Scientist: The target is a DUF6894 domain-containing protein from Bradyrhizobium sp., possibly just one domain of it, and the binder is a nanobody, numbered sequentially along its chain.

Target: MPRYFFNVYHDRALIDDEGEELPDKHTAWKEATMTTGQMLQSMDGSFLPGTEWRLEVTDEFANPLYVIHVIAEKPR

Starting nanobody: QVQLVESGGGLVQAGGSLRLSCAASGSTISDYNMGWYRQAPGKQRELVAVILNQRRKLYADSVEGRSTISSDNAKNTVYLQLSSLKPEDTAVYYCNAKRYNPESGDPVDNYWGQGTQVTVSS

The predicted pose of the binder on its target:
């Protein structure tokens, strides 16, 4: 099975150095959305408006496959 | 109510290794995203490593390749193995347990240990 990596970038990089064997890129996308939700909950309010958060999915050759950007704004 | 107790900190020379332990009581760690954070004097607390949903492990780039987070569900304990320690790893290390709980007044259950000091000498 192909191996996919789920790296998170905010104030610093959080690295998935093990990766996960998944049957295809569609399954990797589902895992990316789940990981994004878990990370936002785990931040427990430390994701402040005006900062950038993203998750990047790569294959085992480090080719980027998906990027999820989370952007929060404080309206004026 | 979850209680978290860290242990395994201490004084170590640069290049050395330590294994930190976080014993949990009051609930099972399998229900939580378990993490290790650290705070050096005068700095903000930062994430070191996390296990999401008993499965996905993420590491801060500052410790990537030099740390391993793991869990032992039978002992209800989470570990952080640190190797190739550097003076900049000196900090109080905290265990953390978080989960989404929409029925509480706070939608996230969030528990912290009291911390264990790690001091890396040159």
């Amino acid at each position: 099975m192909p191996r996919y990596f789920f790296n998170v970038y905010h104030d610093r990089a959080l690295i998935d150095d093990e990766g996960e064997e998944l049957p295809d890129k569609h399954t990797a996308w589902k895992e990316a959305t789940m990981t994004t939700g878990q990370m936002l909950q785990s931040m427990d309010g430390s994701f402040l408006p005006g900062t950038e958060w993203r998750l990047e999915v790569t294959d085992e050759f480090a080719n980027p496959l998906y990027v999820i950007h989370v952007i929060a704004e404080k309206p004026r | 109510q979850v209680q978290l107790v860290e242990s395994g900190g201490g004084l170590v020379q640069a290049g050395g290794s330590l294994r930190l332990s976080c014993a949990a009581s009051g609930s099972t760690i399998s229900d939580y995203n378990m993490g290790w954070y650290r705070q050096a004097p005068g700095k903000q607390r930062e994430l070191v490593a996390v296990i999401l949903n008993q499965r996905r492990k993420l590491y801060a780039d500052s410790v990537e390749g030099r740390s391993t987070i793991s869990s032992d569900n039978a002992k209800n304990t989470v570990y952080l193995q640190l190797s190739s320690l550097k003076p900049e790893d000196t900090a109080v290390y905290y265990c953390n347990a978080k989960r989404y709980n929409p029925e509480s007044g706070d939608p996230v259950d969030n528990y912290w240990g009291q911390g264990t000091q790690v001091t890396v000498s040159s």

Where is the site?

Colleague: It spans the target's strand residues F6, V8 and A13 to I15, loop residues including D16, D17, E18, E20 and D44, and a helical surface from E31 to S42. All structures and binding effects here are computed by structure prediction, not measured.

Scientist: Each round is compared with the best design so far, initially the starting nanobody. What does V108I do?

Colleague: V108, in CDR3, only grazes the target's D44. Predicted affinity is essentially unchanged, so valine stays. Isoleucine rests more fully against D44, but extra hydrocarbon beside a carboxylate probably offers little.

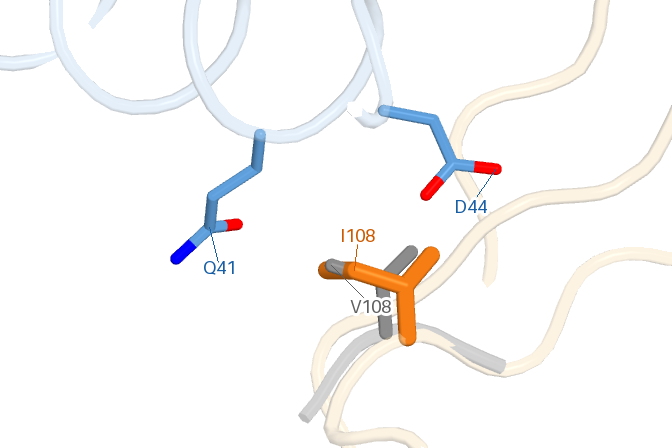
V108I near the target's Q41 and D44, with the old side chain gray, the new one orange and target residues blue. Dashes in these pictures mark polar contacts in a single prediction; the text follows the consensus of the predictions, so the two can differ.

Scientist: What about R56V, in CDR2?

Colleague: R56 lies against the target's F6 and T35, hydrogen-bonds to T35, and forms salt bridges with D16, E20 and E31. Predicted affinity falls sharply, and the nanobody cannot be placed reliably. Valine presumably lacks both the reach and the charge to serve that acidic cluster.

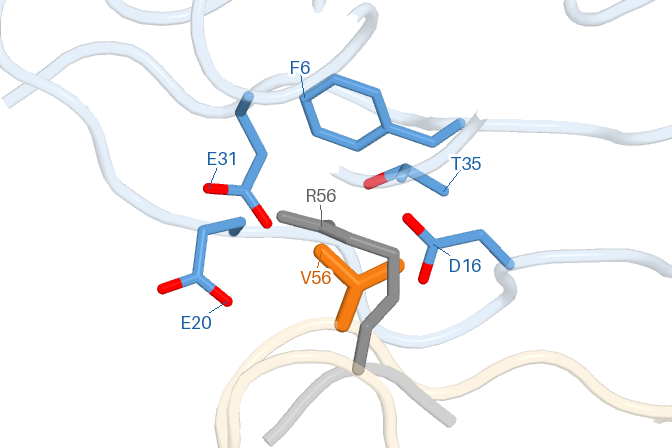
R56V with the target's F6, D16, E20, E31 and T35.

Scientist: And L58F, further along CDR2?

Colleague: L58 sits against the target's D16 and M39. The modelled interface deteriorates severely, leaving no trustworthy arrangement to inspect. Phenylalanine is also hydrophobic, so its rigid ring may be the wrong shape for the space.

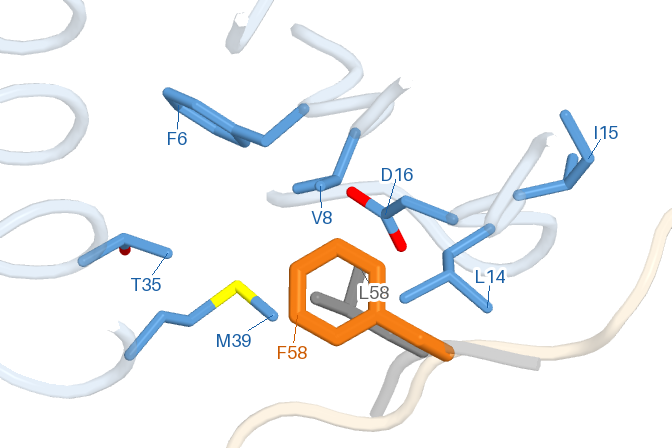
L58F with the target's F6, L14, D16 and M39.

Scientist: What happens with N33D, in CDR1?

Colleague: N33 just brushes the target's Q38. The replacement is predicted to impair binding greatly. Aspartate makes the same faint contact, so the contacts don't explain it, although added negative charge may be unwelcome near such an acidic target.

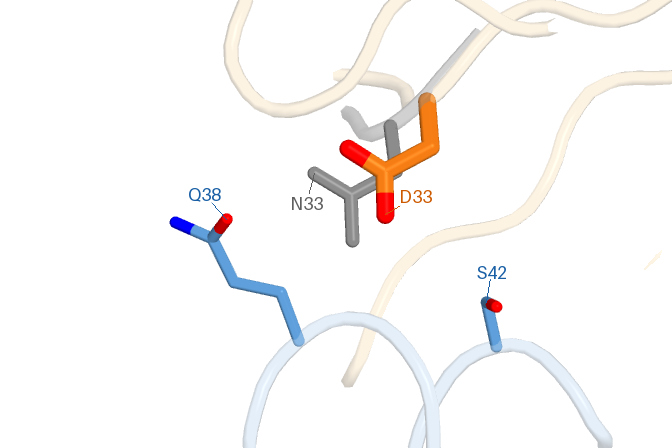
N33D with the target's Q38 and S42.

Scientist: Back in CDR2, how does R55W fare?

Colleague: R55 forms salt bridges with the target's E20 and E31. Predicted affinity decreases steeply. Tryptophan still touches both glutamates but cannot pair with their charges, which suggests that contact alone is not enough here.

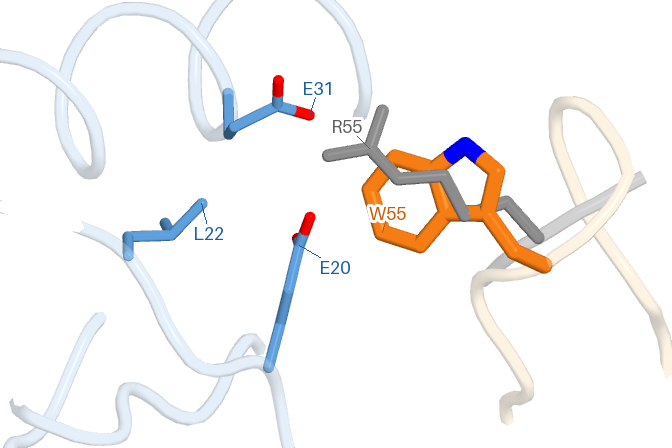
R55W with the target's E20, L22 and E31.

Scientist: And V50L?

Colleague: V50, also in CDR2, hardly reaches the target's M39 and S42. The modelled interface improves, and this becomes the best design so far. Leucine settles against M39, its extra length probably closing a gap beside the nonpolar methionine.

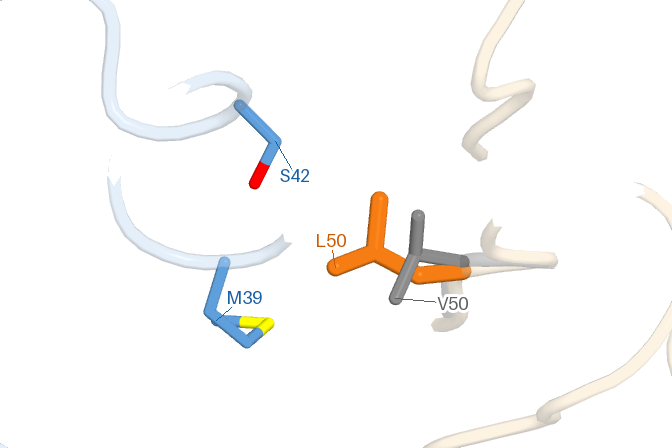
V50L with the target's M39 and S42.

Scientist: What does L50E do at that same position?

Colleague: It replaces the leucine resting on the target's M39. Predicted affinity falls drastically, with no dependable model of the complex, so leucine stays. Burying a carboxylate against methionine would likely cost hydration without supplying a charge partner.

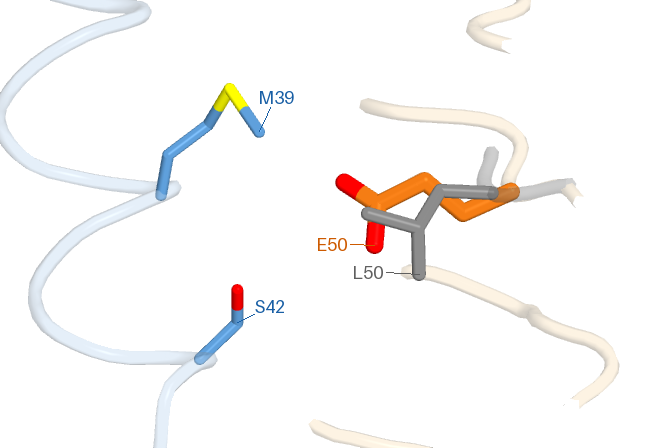
L50E with the target's M39 and S42.

Scientist: What about Y59K, in CDR2?

Colleague: Y59 leans on the target's D17, and its backbone hydrogen-bonds to the backbone of the target's I15. Predicted affinity rises, and K59 is carried forward with L50. Lysine keeps those interactions and adds salt bridges to D17 and E18, the likely source of the gain.

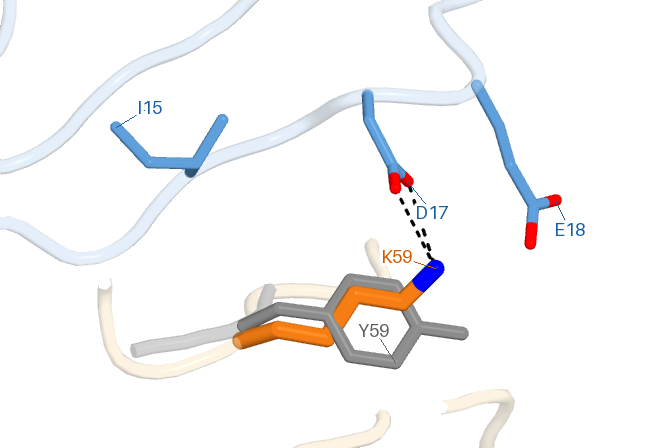
Y59K with the target's I15, D17 and E18.

Scientist: How does N53Q compare?

Colleague: N53, in CDR2, lies against the target's Q38. The replacement is predicted to impair binding and is dropped. Glutamine only skims Q38, although the binder's N33 gains a hydrogen bond to that residue's backbone. The shorter amide may simply fit better.

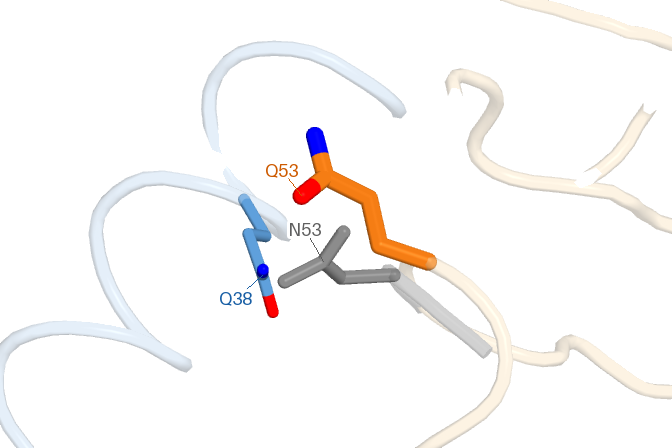
N53Q with the target's Q38.

Scientist: And L58I?

Colleague: In the best design so far, L58 contacts the target's L14, D16 and M39. Predicted affinity decreases sharply. Isoleucine keeps L14 and M39 but loses D16. It matches leucine in size but branches nearer the backbone, which again points to shape.

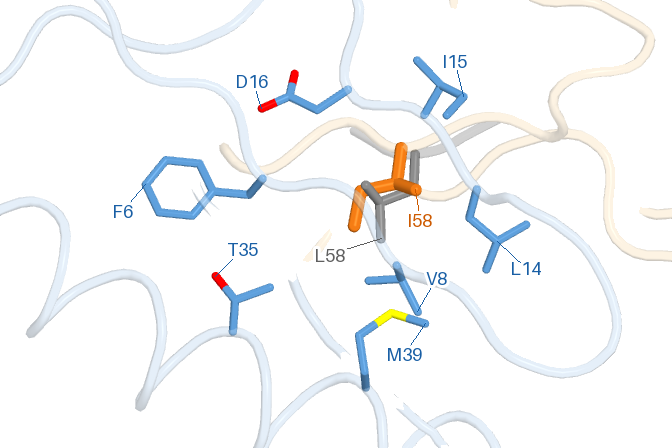
L58I with the target's L14, I15, D16 and M39.

Scientist: What happens with L50I+L58Y?

Colleague: L50 rests on the target's M39, and L58 on its L14, D16 and M39. The modelled interface deteriorates greatly. I50 leaves M39 and merely grazes the target's S42. Y58 keeps leucine's partners, adds the target's V8 and T35, and hydrogen-bonds to its F6 backbone. Meanwhile the binder's L52, R56 and K59 lose contacts with the target's Q38, T35 and E18, respectively. The ring may be displacing its neighbours, but neither replacement can be blamed alone.

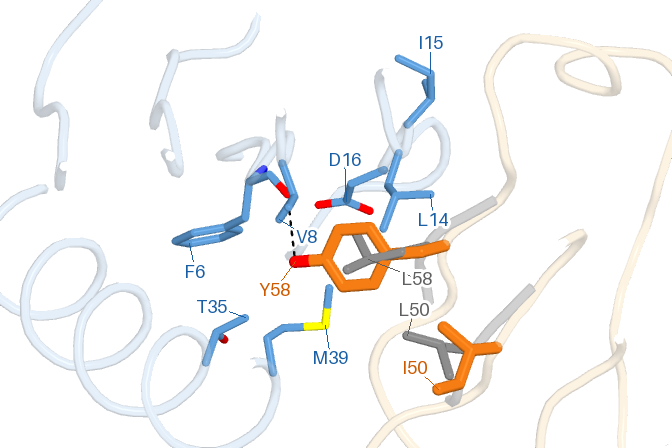
L50I+L58Y with the target's F6, V8, L14, D16, T35 and M39.

Scientist: And N33S+R55K?

Colleague: N33 lightly touches the target's Q38 and Q41, while R55 pairs with its E20 and E31. Predicted affinity increases, so both replacements join the best design so far. Serine makes no consistent target contact, and lysine keeps the salt bridges. The binder's E64 no longer sits close to the target's like-charged D17, but that also happens with N53Q and L58I. The contacts don't clearly explain the gain, and neither replacement can take the credit separately.

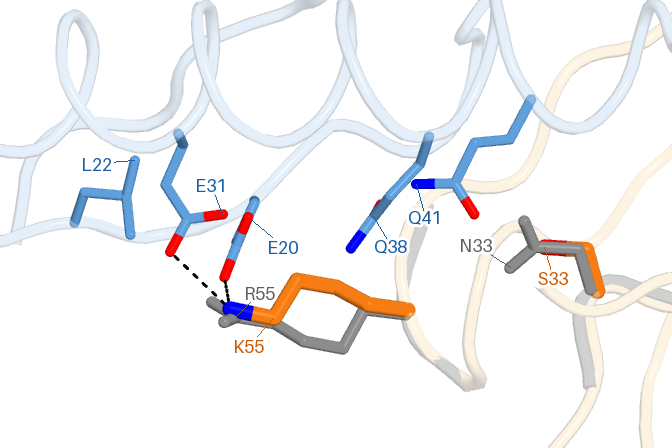
N33S+R55K with the target's E20, E31, Q38 and Q41.

Scientist: What about L52T+K57R, both in CDR2?

Colleague: L52 covers the target's Q38 and M39, and K57 forms a salt bridge with its E18. Together they are predicted to impair binding severely. R57 keeps the bridge and lies against E18, while T52 retains M39 but loses Q38. The binder's K98 also loses its hydrogen bond to the target's S42 backbone. Thinner coverage of the helix is a plausible cause, though the replacements aren't separated.

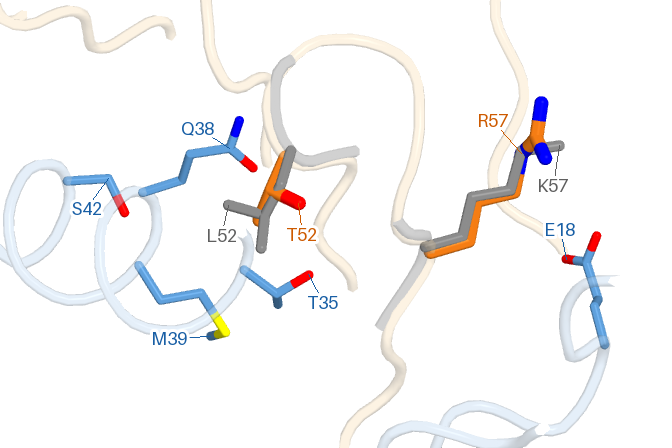
L52T+K57R with the target's E18, Q38, M39 and S42.

Scientist: How does L58I fare now that S33 and K55 are present?

Colleague: L58 still contacts the target's L14, D16 and M39. Predicted affinity falls, though less steeply than before. Isoleucine now keeps all those partners and adds the target's I15, while the binder's K59 loses its bridge to E18. Losing D16 therefore cannot be the general explanation, and leucine's shape probably seats this stretch of CDR2 better.

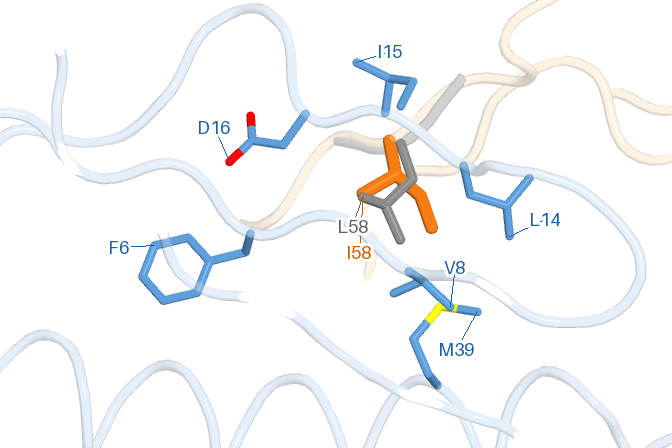
L58I with the target's L14, I15, D16 and M39.

Scientist: And L50G?

Colleague: L50 is still against the target's M39. Predicted affinity decreases, and leucine is retained. Glycine makes no lasting target contact, probably leaving empty the space that leucine fills.

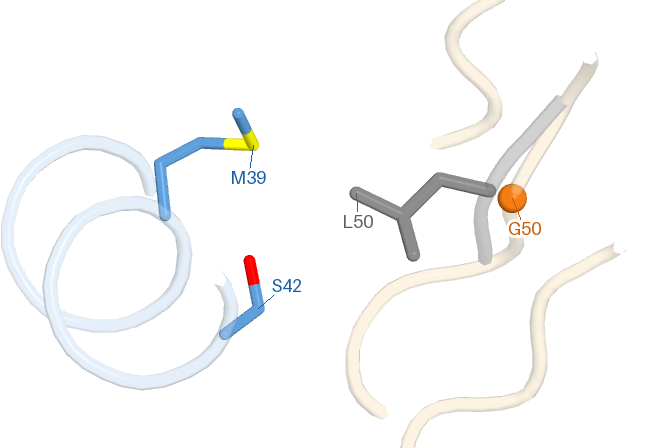
L50G with the target's M39 and S42.

Scientist: What does R56Y+V108Q do?

Colleague: R56 engages the target's F6, T35, D16, E20 and E31, and V108 now rests against its D44. The modelled interface deteriorates drastically, and no reliable placement emerges. Losing the arginine's charge would fit the R56V result, but a contribution from Q108 cannot be excluded.

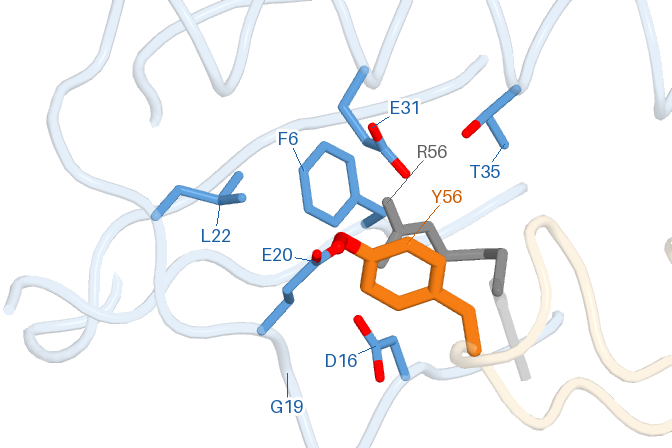
R56Y with the target's F6, D16, E20, E31 and T35.

Scientist: Which design is best overall?

Colleague: The one carrying N33S+V50L+R55K+Y59K. Its predicted affinity is far higher than the starting nanobody's, and its interface is modelled with confidence.

Final nanobody: QVQLVESGGGLVQAGGSLRLSCAASGSTISDYSMGWYRQAPGKQRELVALILNQKRKLKADSVEGRSTISSDNAKNTVYLQLSSLKPEDTAVYYCNAKRYNPESGDPVDNYWGQGTQVTVSS

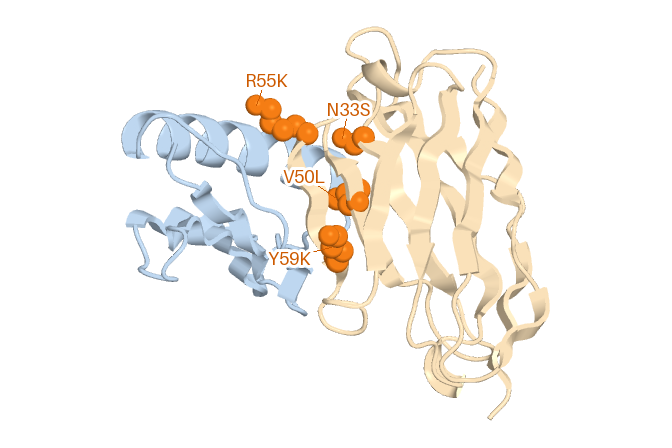
The final complex, with the target pale blue, the binder pale orange and side chains that differ from the start as orange spheres.

Scientist: So what does this target want from a binder?

Colleague: The predictions favor a CDR2 that brings positive charge to the target's acidic residues and well-fitted leucines to its M39. On the charged side, that means arginine at 56 for the target's D16, E20 and E31, lysine or arginine at 55 for E20 and E31, and lysine at 59 for D17 and E18. The binder's K57 also pairs with E18, though it is never varied alone.

On the nonpolar side, leucine is favored at 50 and 58, with L52 and N53 covering the target's Q38. Around this core, the binder's K59 and D61 make backbone hydrogen bonds to the target's I15 and A13, while CDR3's K98 and N110 hydrogen-bond to its S42 and D44.

The predictions argue against removing the charge at 55 or 56, putting an acid at 33 or 50, shrinking 50, lengthening 53, or placing a ring or isoleucine at 58. Extra contact is not enough in itself, since the side chain also has to suit the charge and shape of the surface it meets.